User: The target is a response regulator transcription factor from an Anaerolineales bacterium.

Target sequence: MVTKTRETPIRVLLVDDHVSLRQGLTILLNQQPQIDIVAQASNGMEALEKAAALKPDVVLLDLMLPDMEPTALCFQLRQVSHKSKILVFSGIDDGEKVYTAVDAGIDGYAVKSMNTADLTNAISQVASGQSYLHPTITRLILHRAASDHKPAALLATAPPRLTERQLEVLLLMASTSTNGEIAERLTVSEETVRTHVKNILRKLNVSNRTQAVLEAVRLGIITV

Starting minibinder: GEEERKRKRRIYLEAKLRKSYHDLEYLKKALRDSSDGFERKMLKRFINELKETIESLKRQIAAL

Structure prediction before any mutation:
């Protein structure tokens, strides 16, 4: 479904220290009319500089950079371009690295084995406010979150205080619904949904929708 | 009119085709210079996808 507000290509900053792959991806992604690679970066510091200057819609990010840990880079990207979505584009590795990256606040995780059409779709979903997790990653991450549970007794007196409406929104977020789809289903404005999502993130002490779903699984608010 | 739209479309497609051939040569050179197995696999996939784009552009130009 095309939103009524998408009139220009999605502006993407591509971050990968592998020159030939980075340039090959740029070539292929720029064939897609909905994508504009506005800059490239070969390391974390360059990525921060260009994100601050260009404010891209999506940062397509390889986790294996020479100068910066992925968690630190994600937090700093939020500081310099808080509206940019972070989509990791990496190989399937061990689950701890993947889980840590998602927990650190990325908006999606794509794999390098994807063809360009599927990657373009992943970029578009993340840019629109949806979460994207490649299917091979989704089960691993949710299973890891479930085993990283937070017992009710150790949460002191109670889990976070979500209102009934916030819980409804959270459940729809877990089903990967867009804010527009949530708004339609609940018969409210998209602005109202955005306010609910913002309040959910604050109450769960997380930075984005993917983290909110993972934390909800950890707390036992939703099950996988 | 219609003839002007076809002329502008042809100019655009032909420019895109020329750029695609240039990009293909870059990727082929990168593949020849690569010794890393993962990189080579990715470059081969990129080359194949670009070849498909080139064939699609040729068909679009021929249909004008």
């Amino acid at each position: 479904m095309v939103t009524k507000t998408r009139e220009t290509p999605i502006r993407v900053l591509l971050v990968d220290d592998h020159v030939s792959l980075r340039q090959g991806l740029t070539i292929l992604l720029n064939q897609q009319p909905q994508i504009d690679i506005v800059a490239q970066a070969s390391n974390g510091m360059e990525a921060l500089e260009k994100a601050a200057a260009l404010k891209p819609d999506v940062v397509l990010l390889d986790l294996m950079l020479p100068d910066m840990e992925p968690t630190a880079l994600c937090f700093q990207l939020r500081q310099v371009s808080h509206k940019s979505k972070i989509l990791v584009f990496s190989g399937i590795d061990d689950g701890e690295k993947v889980y840590t990256a998602v927990d650190a606040g990325i908006d999606g995780y794509a794999v390098k084995s994807m063809n360009t059409a599927d990657l373009t779709n992943a970029i578009s979903q993340v840019a629109s406010g949806q979460s994207y997790l490649h299917p091979t990653i989704t089960r691993l991450i949710l299973h890891r979150a479930a085993s990283d549970h937070k017992p009710a007794a150790l949460l002191a007196t109670a889990p976070p205080r979500l209102t009934e409406r916030q819980l409804e929104v959270l459940l729809l977020m877990a089903s990967t619904s867009t804010n527009g789809e949530i708004a339609e289903r609940l018969t409210v404005s998209e602005e109202t949904v955005r306010t609910h999502v913002k309040n959910i993130l604050r109450k769960l002490n997380v930075s984005n929708r993917t983290q909110a779903v993972l934390e909800a699984v950890r707390l036992g608010i939703i099950t996988v | 009119g219609e003839e002007e739209r076809k002329r502008k479309r042809r100019i655009y497609l032909e420019a895109k085709l020329r750029k695609s051939y240039h990009d293909l040569e870059y990727l082929k050179k990168a593949l020849r210079d690569s010794s890393d197995g993962f990189e080579r696999k990715m470059l081969k996939r990129f080359i194949n996808e670009l070849k498909e784009t080139i064939e699609s552009l040729k068909r679009q130009i021929a249909a004008l």

Expert: All structures here are predicted, and every effect comes from comparing computed assessments of the interface, not from measurement.

User: What does D23N do in the binder's first helix?

Expert: It is predicted to boost binding greatly, and becomes the reference. Both side chains rest against target I27, so the contacts alone do not explain the gain. Asparagine keeps the shape without the charge, which probably costs less beside a hydrophobic residue.

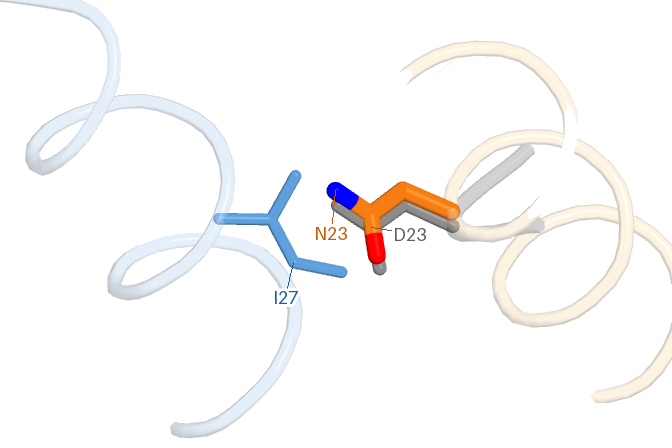
D23N beside target I27, with the old side chain gray, the new one orange and target residues blue. Dashes in these pictures mark polar contacts in a single prediction; the text goes by what most predictions agree on, which may be fewer bonds.

User: And F46Y, in the second helix?

Expert: Predicted affinity falls, so F46 stays. Either ring lies against target L21, G24, L25 and L28. That patch is nonpolar, and tyrosine may be burying its hydroxyl without a partner.

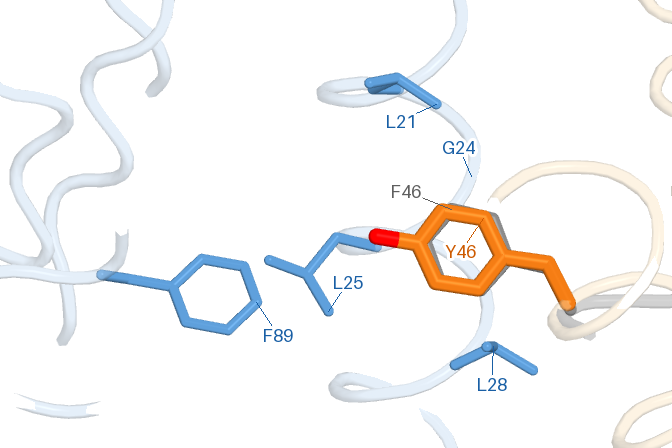
F46Y with target L21, G24, L25, L28 and F89.

User: How does R45K compare?

Expert: It ranks lower and is dropped. Binder R45 hydrogen-bonds to the backbone of target loop residues K112 and M114, while lysine reaches only M114. Whether that difference causes the decline is unclear.

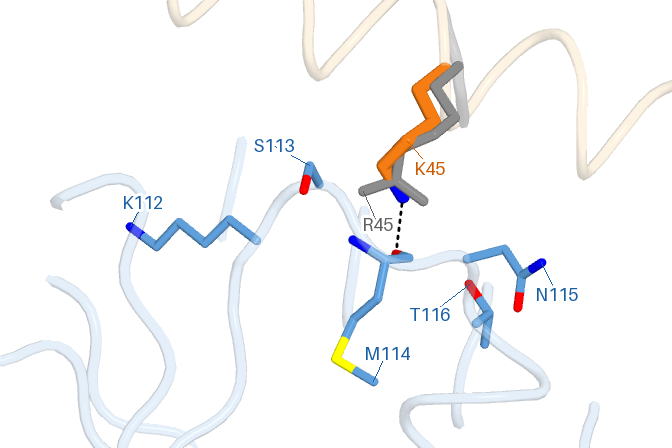
R45K with target K112 through T116.

User: What about E25A?

Expert: Predicted binding is essentially unchanged, and the reference stands. Neither residue at this first-helix position steadily touches the target. Elsewhere, binder F38 and E49 gain packing against target G91 and T116, respectively, while binder E39 loses target H18 and binder T53 loses its packing on target Q31.

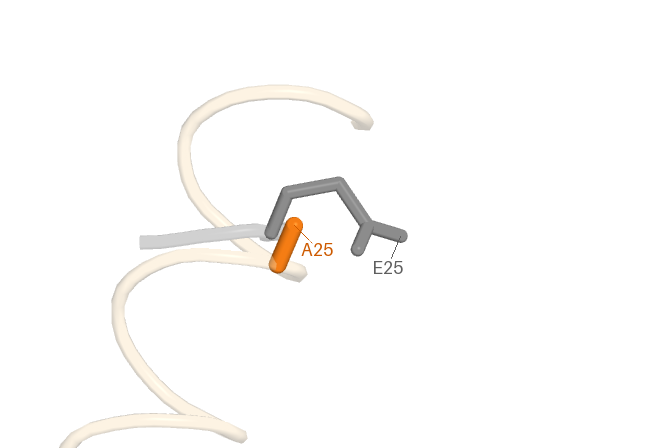
E25A, with no target residue near enough to draw.

User: What happens with T53V?

Expert: This variant is a better predicted binder and takes over as the reference. Threonine, in the second helix, packs against target Q31 and hydrogen-bonds to it. Valine keeps only the packing, so the bond seems dispensable. A methyl in place of the hydroxyl may be easier to bury.

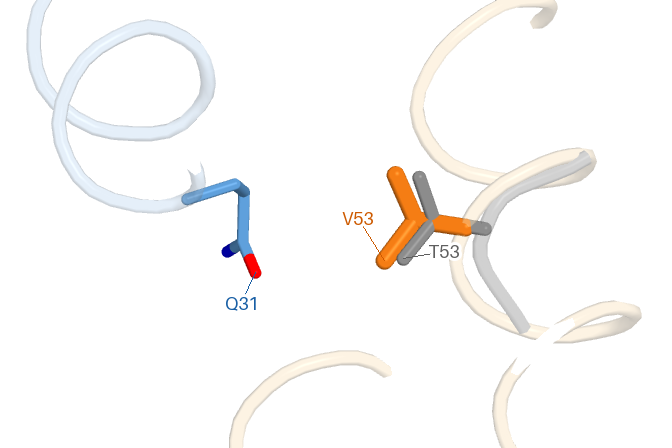
T53V beside target Q31.

User: How does E49Q fare?

Expert: Predicted binding is weaker, so E49 is retained. This second-helix glutamate packs against target L28 and N115 and hydrogen-bonds to the side chain and backbone of target T116. Glutamine loses N115 and the backbone bond. A carboxylate, with both oxygens able to accept hydrogen bonds, probably fits better.

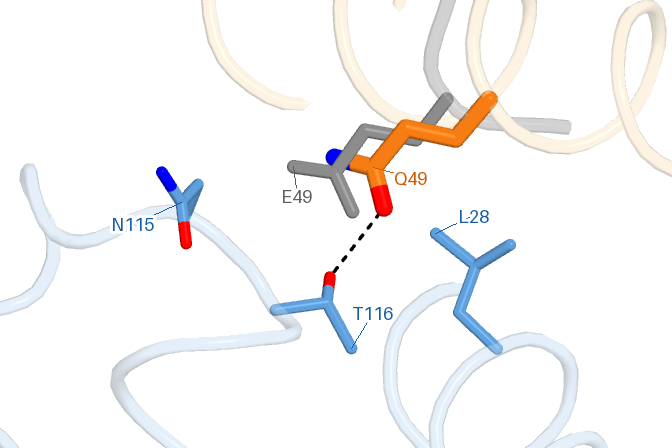
E49Q with target L28, N115 and T116.

User: What does L27R do?

Expert: It ranks far lower and is discarded. Binder L27, in the first helix, packs against target I27. With arginine the complex cannot be modelled with confidence, so its contacts are unknown. A long, charged side chain plausibly disrupts this hydrophobic pairing.

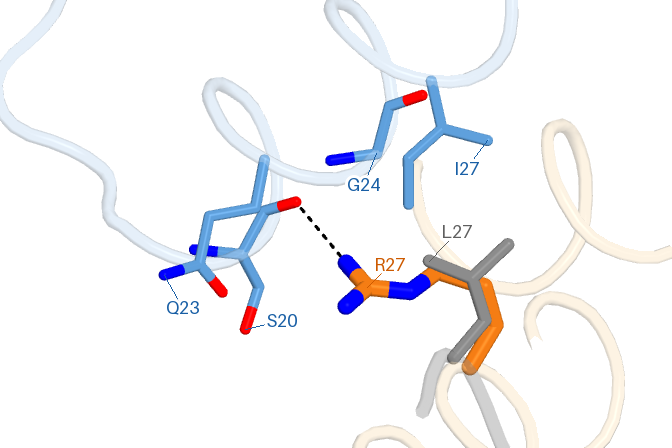
L27R with target S20, Q23, G24 and I27.

User: And M42R?

Expert: It is predicted to diminish binding, so methionine stays. Both pack against target L21 and K112, but arginine brings a positive charge near that lysine, where repulsion is likely. Binder F38 also loses target L21, binder L43 moves from target S20 to L21, and binder R45 loses its bond to target M114.

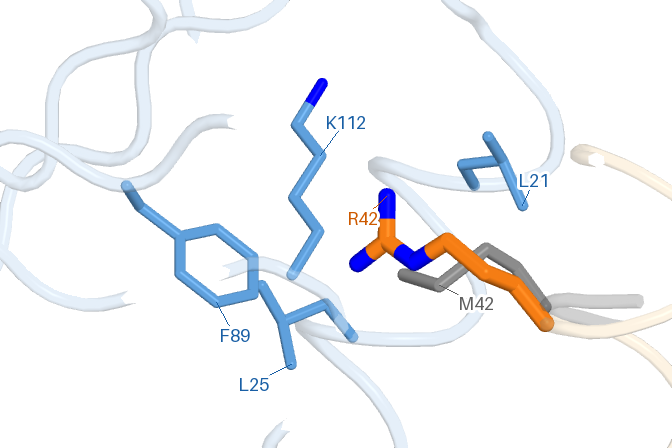
M42R with target L21, L25, F89 and K112.

User: Does A30S change anything?

Expert: The variant ranks about level, and the reference keeps A30. Alanine and serine alike only graze target S20 from the first helix, so the hydroxyl seems to have little to offer.

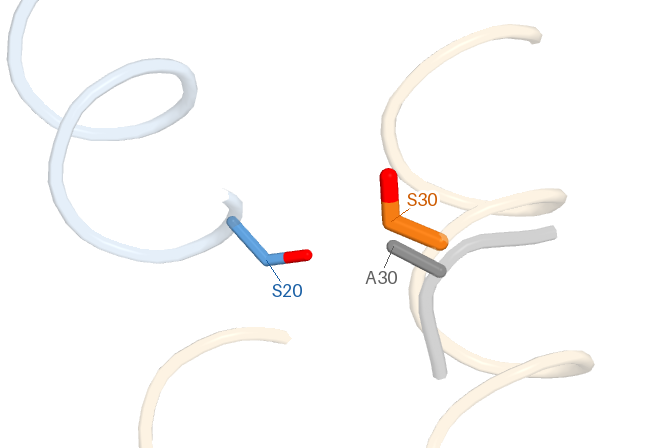
A30S beside target S20.

User: What about the binder's own serine 20, with S20N?

Expert: Predicted affinity rises, making this the new reference. Serine hardly reaches target Q31, whereas the longer asparagine hydrogen-bonds to it, a likely source of the gain. Binder L43 also picks up packing against target L21.

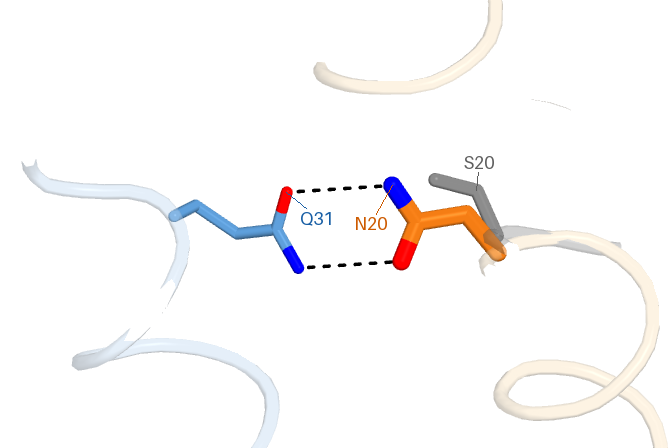
Binder S20N beside target Q31.

User: What is the effect of E49V?

Expert: It is a much poorer predicted binder and is set aside. Valine still touches target L28, but loses target N115 and all hydrogen bonding to T116. Binder R45 gains a bond to the backbone of target S113, apparently too little to compensate.

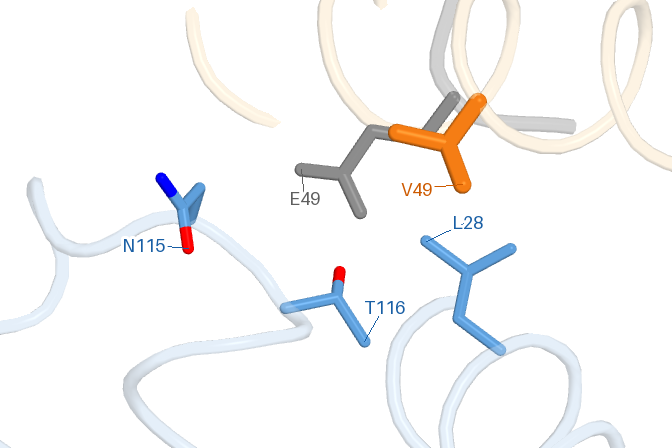
E49V with target L28, N115 and T116.

User: How about R45Q?

Expert: Predicted affinity holds about steady, and R45 remains in the reference. Glutamine keeps the bond to the target M114 backbone and loses the one to K112, just as lysine does. Neither that K112 bond nor a positive charge therefore looks essential, and the contacts leave lysine's decline unexplained.

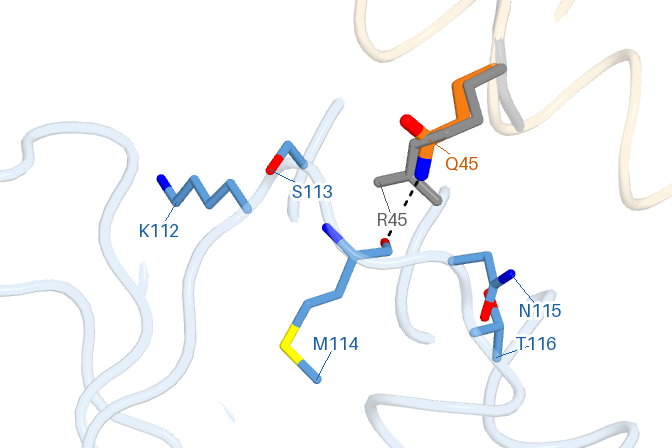
R45Q with target K112 through T116.

User: What happens on reverting with N23D?

Expert: Predicted binding is far weaker, so N23 stays. Packing against target I27 persists, which again suggests that the charge matters. The preference for asparagine holds with binder N20 and V53 in place.

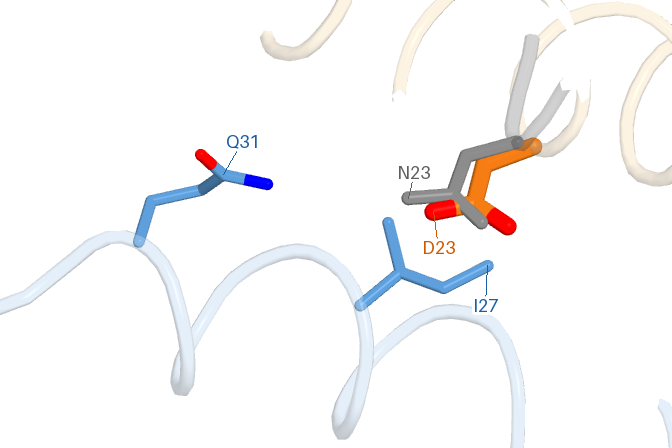
N23D with target I27 and Q31.

User: And E49T?

Expert: It ranks lower and is not kept. Threonine retains only target L28, and seems too short to reach T116. Binder E39 regains target H18, and binder R45 trades the target K112 backbone for that of S113. Threonine's own contacts match valine's, so they do not explain its milder decline.

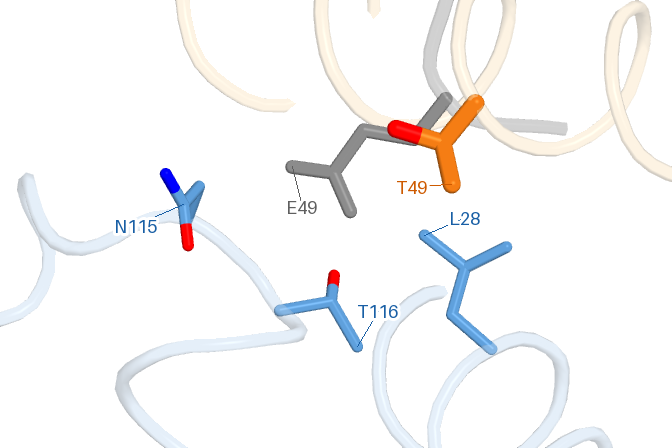
E49T with target L28, N115 and T116.

User: How does L27H do?

Expert: Predicted affinity falls sharply, and leucine stays. As with arginine, no reliable binding arrangement emerges. A flat, polar ring is probably a poor substitute for leucine against target I27.

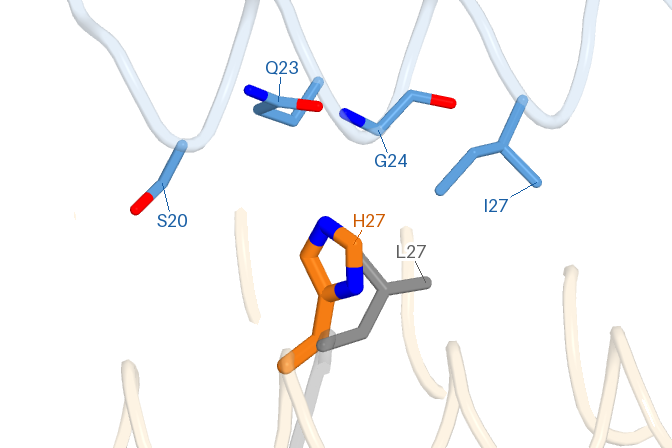
L27H with target S20, Q23, G24 and I27.

User: What does F46E do?

Expert: It is predicted to diminish binding severely, so F46 is kept. The binder shifts, and glutamate leaves the ring's hydrophobic patch to touch target S20 and Q23, hydrogen-bonding to S20. Binder L27 loses target I27, and binder R45 loses its bond to target K112. The patch appears to reject a charge.

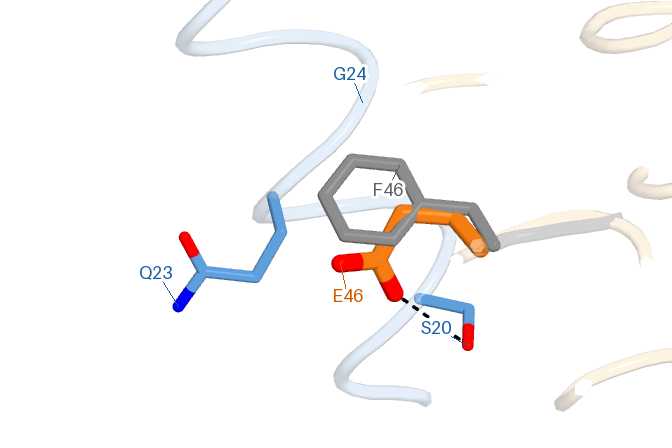
F46E with target S20, Q23 and G24, the old binder overlaid on the new pose.

User: What about K8E?

Expert: The ranking is much the same, and the reference is unchanged. Neither residue makes lasting contact with the target, which probably explains why this charge reversal in the first helix is tolerated.

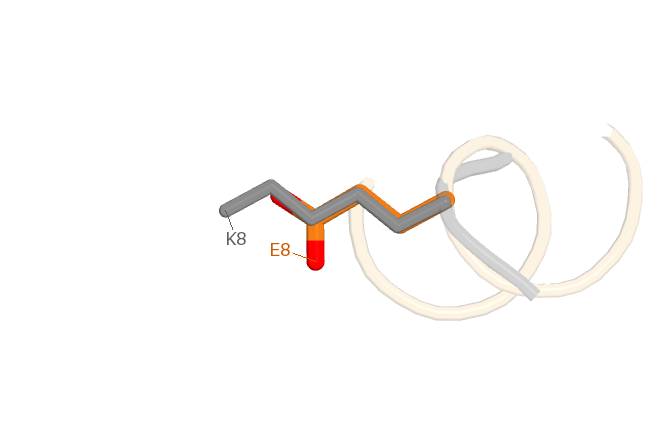
K8E, with no target residue within drawing range.

User: And L27V?

Expert: This variant ranks far lower and is dropped. Valine is hydrophobic but shorter, and no longer keeps contact with target I27. The position seems to need leucine's reach as well as its nonpolar character, and valine's lower helix propensity may contribute.

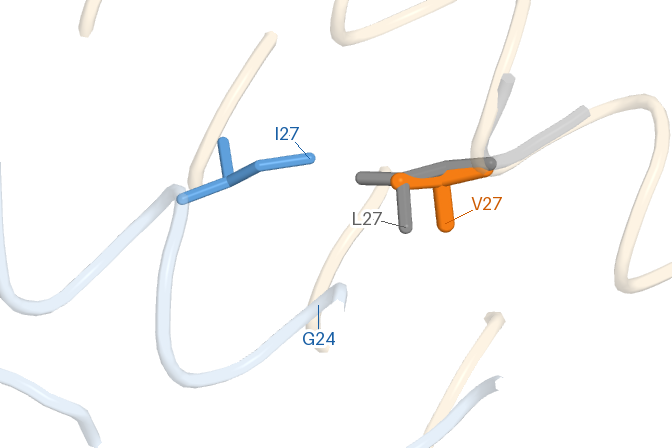
L27V with target G24 and I27.

User: Which design is best overall?

Expert: The one carrying S20N/D23N/T53V. It ranks far higher than the starting design, and its interface is predicted with confidence.

Final sequence: GEEERKRKRRIYLEAKLRKNYHNLEYLKKALRDSSDGFERKMLKRFINELKEVIESLKRQIAAL

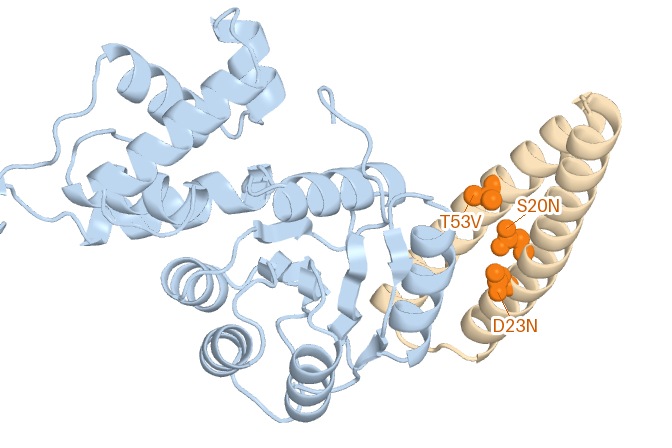
The final complex, with the target pale blue, the binder pale orange and side chains differing from the start as orange spheres.

User: What does this target want from a binder?

Expert: The predictions favor a hydrophobic center against the target's helical face from L21 to L28. Binder F46 covers target L21, G24, L25 and L28, and does better than tyrosine or glutamate. Binder L27 meets target I27, where charged, polar and shorter replacements all rank far lower. Binder M42 suits target L21 and K112 better than arginine. Binder Y26, F38, E39, L43 and L50 add packing, though no variant tests them.

Around that center, the predictions favor neutral asparagine at binder position 23 beside target I27, and asparagine at 20 and valine at 53 beside target Q31. Binder position 49 prefers glutamate, which reaches both the backbone and side chain of target T116. At binder position 45, arginine and glutamine serve about equally against the target loop, while lysine does worse. Binder positions 8, 25 and 30 tolerate the substitutions tried.

The changes to avoid, by these predictions, are charge or added polarity on the hydrophobic face, aspartate at binder position 23, a positive charge at binder position 42 near target K112, and shorter side chains at binder positions 27 and 49.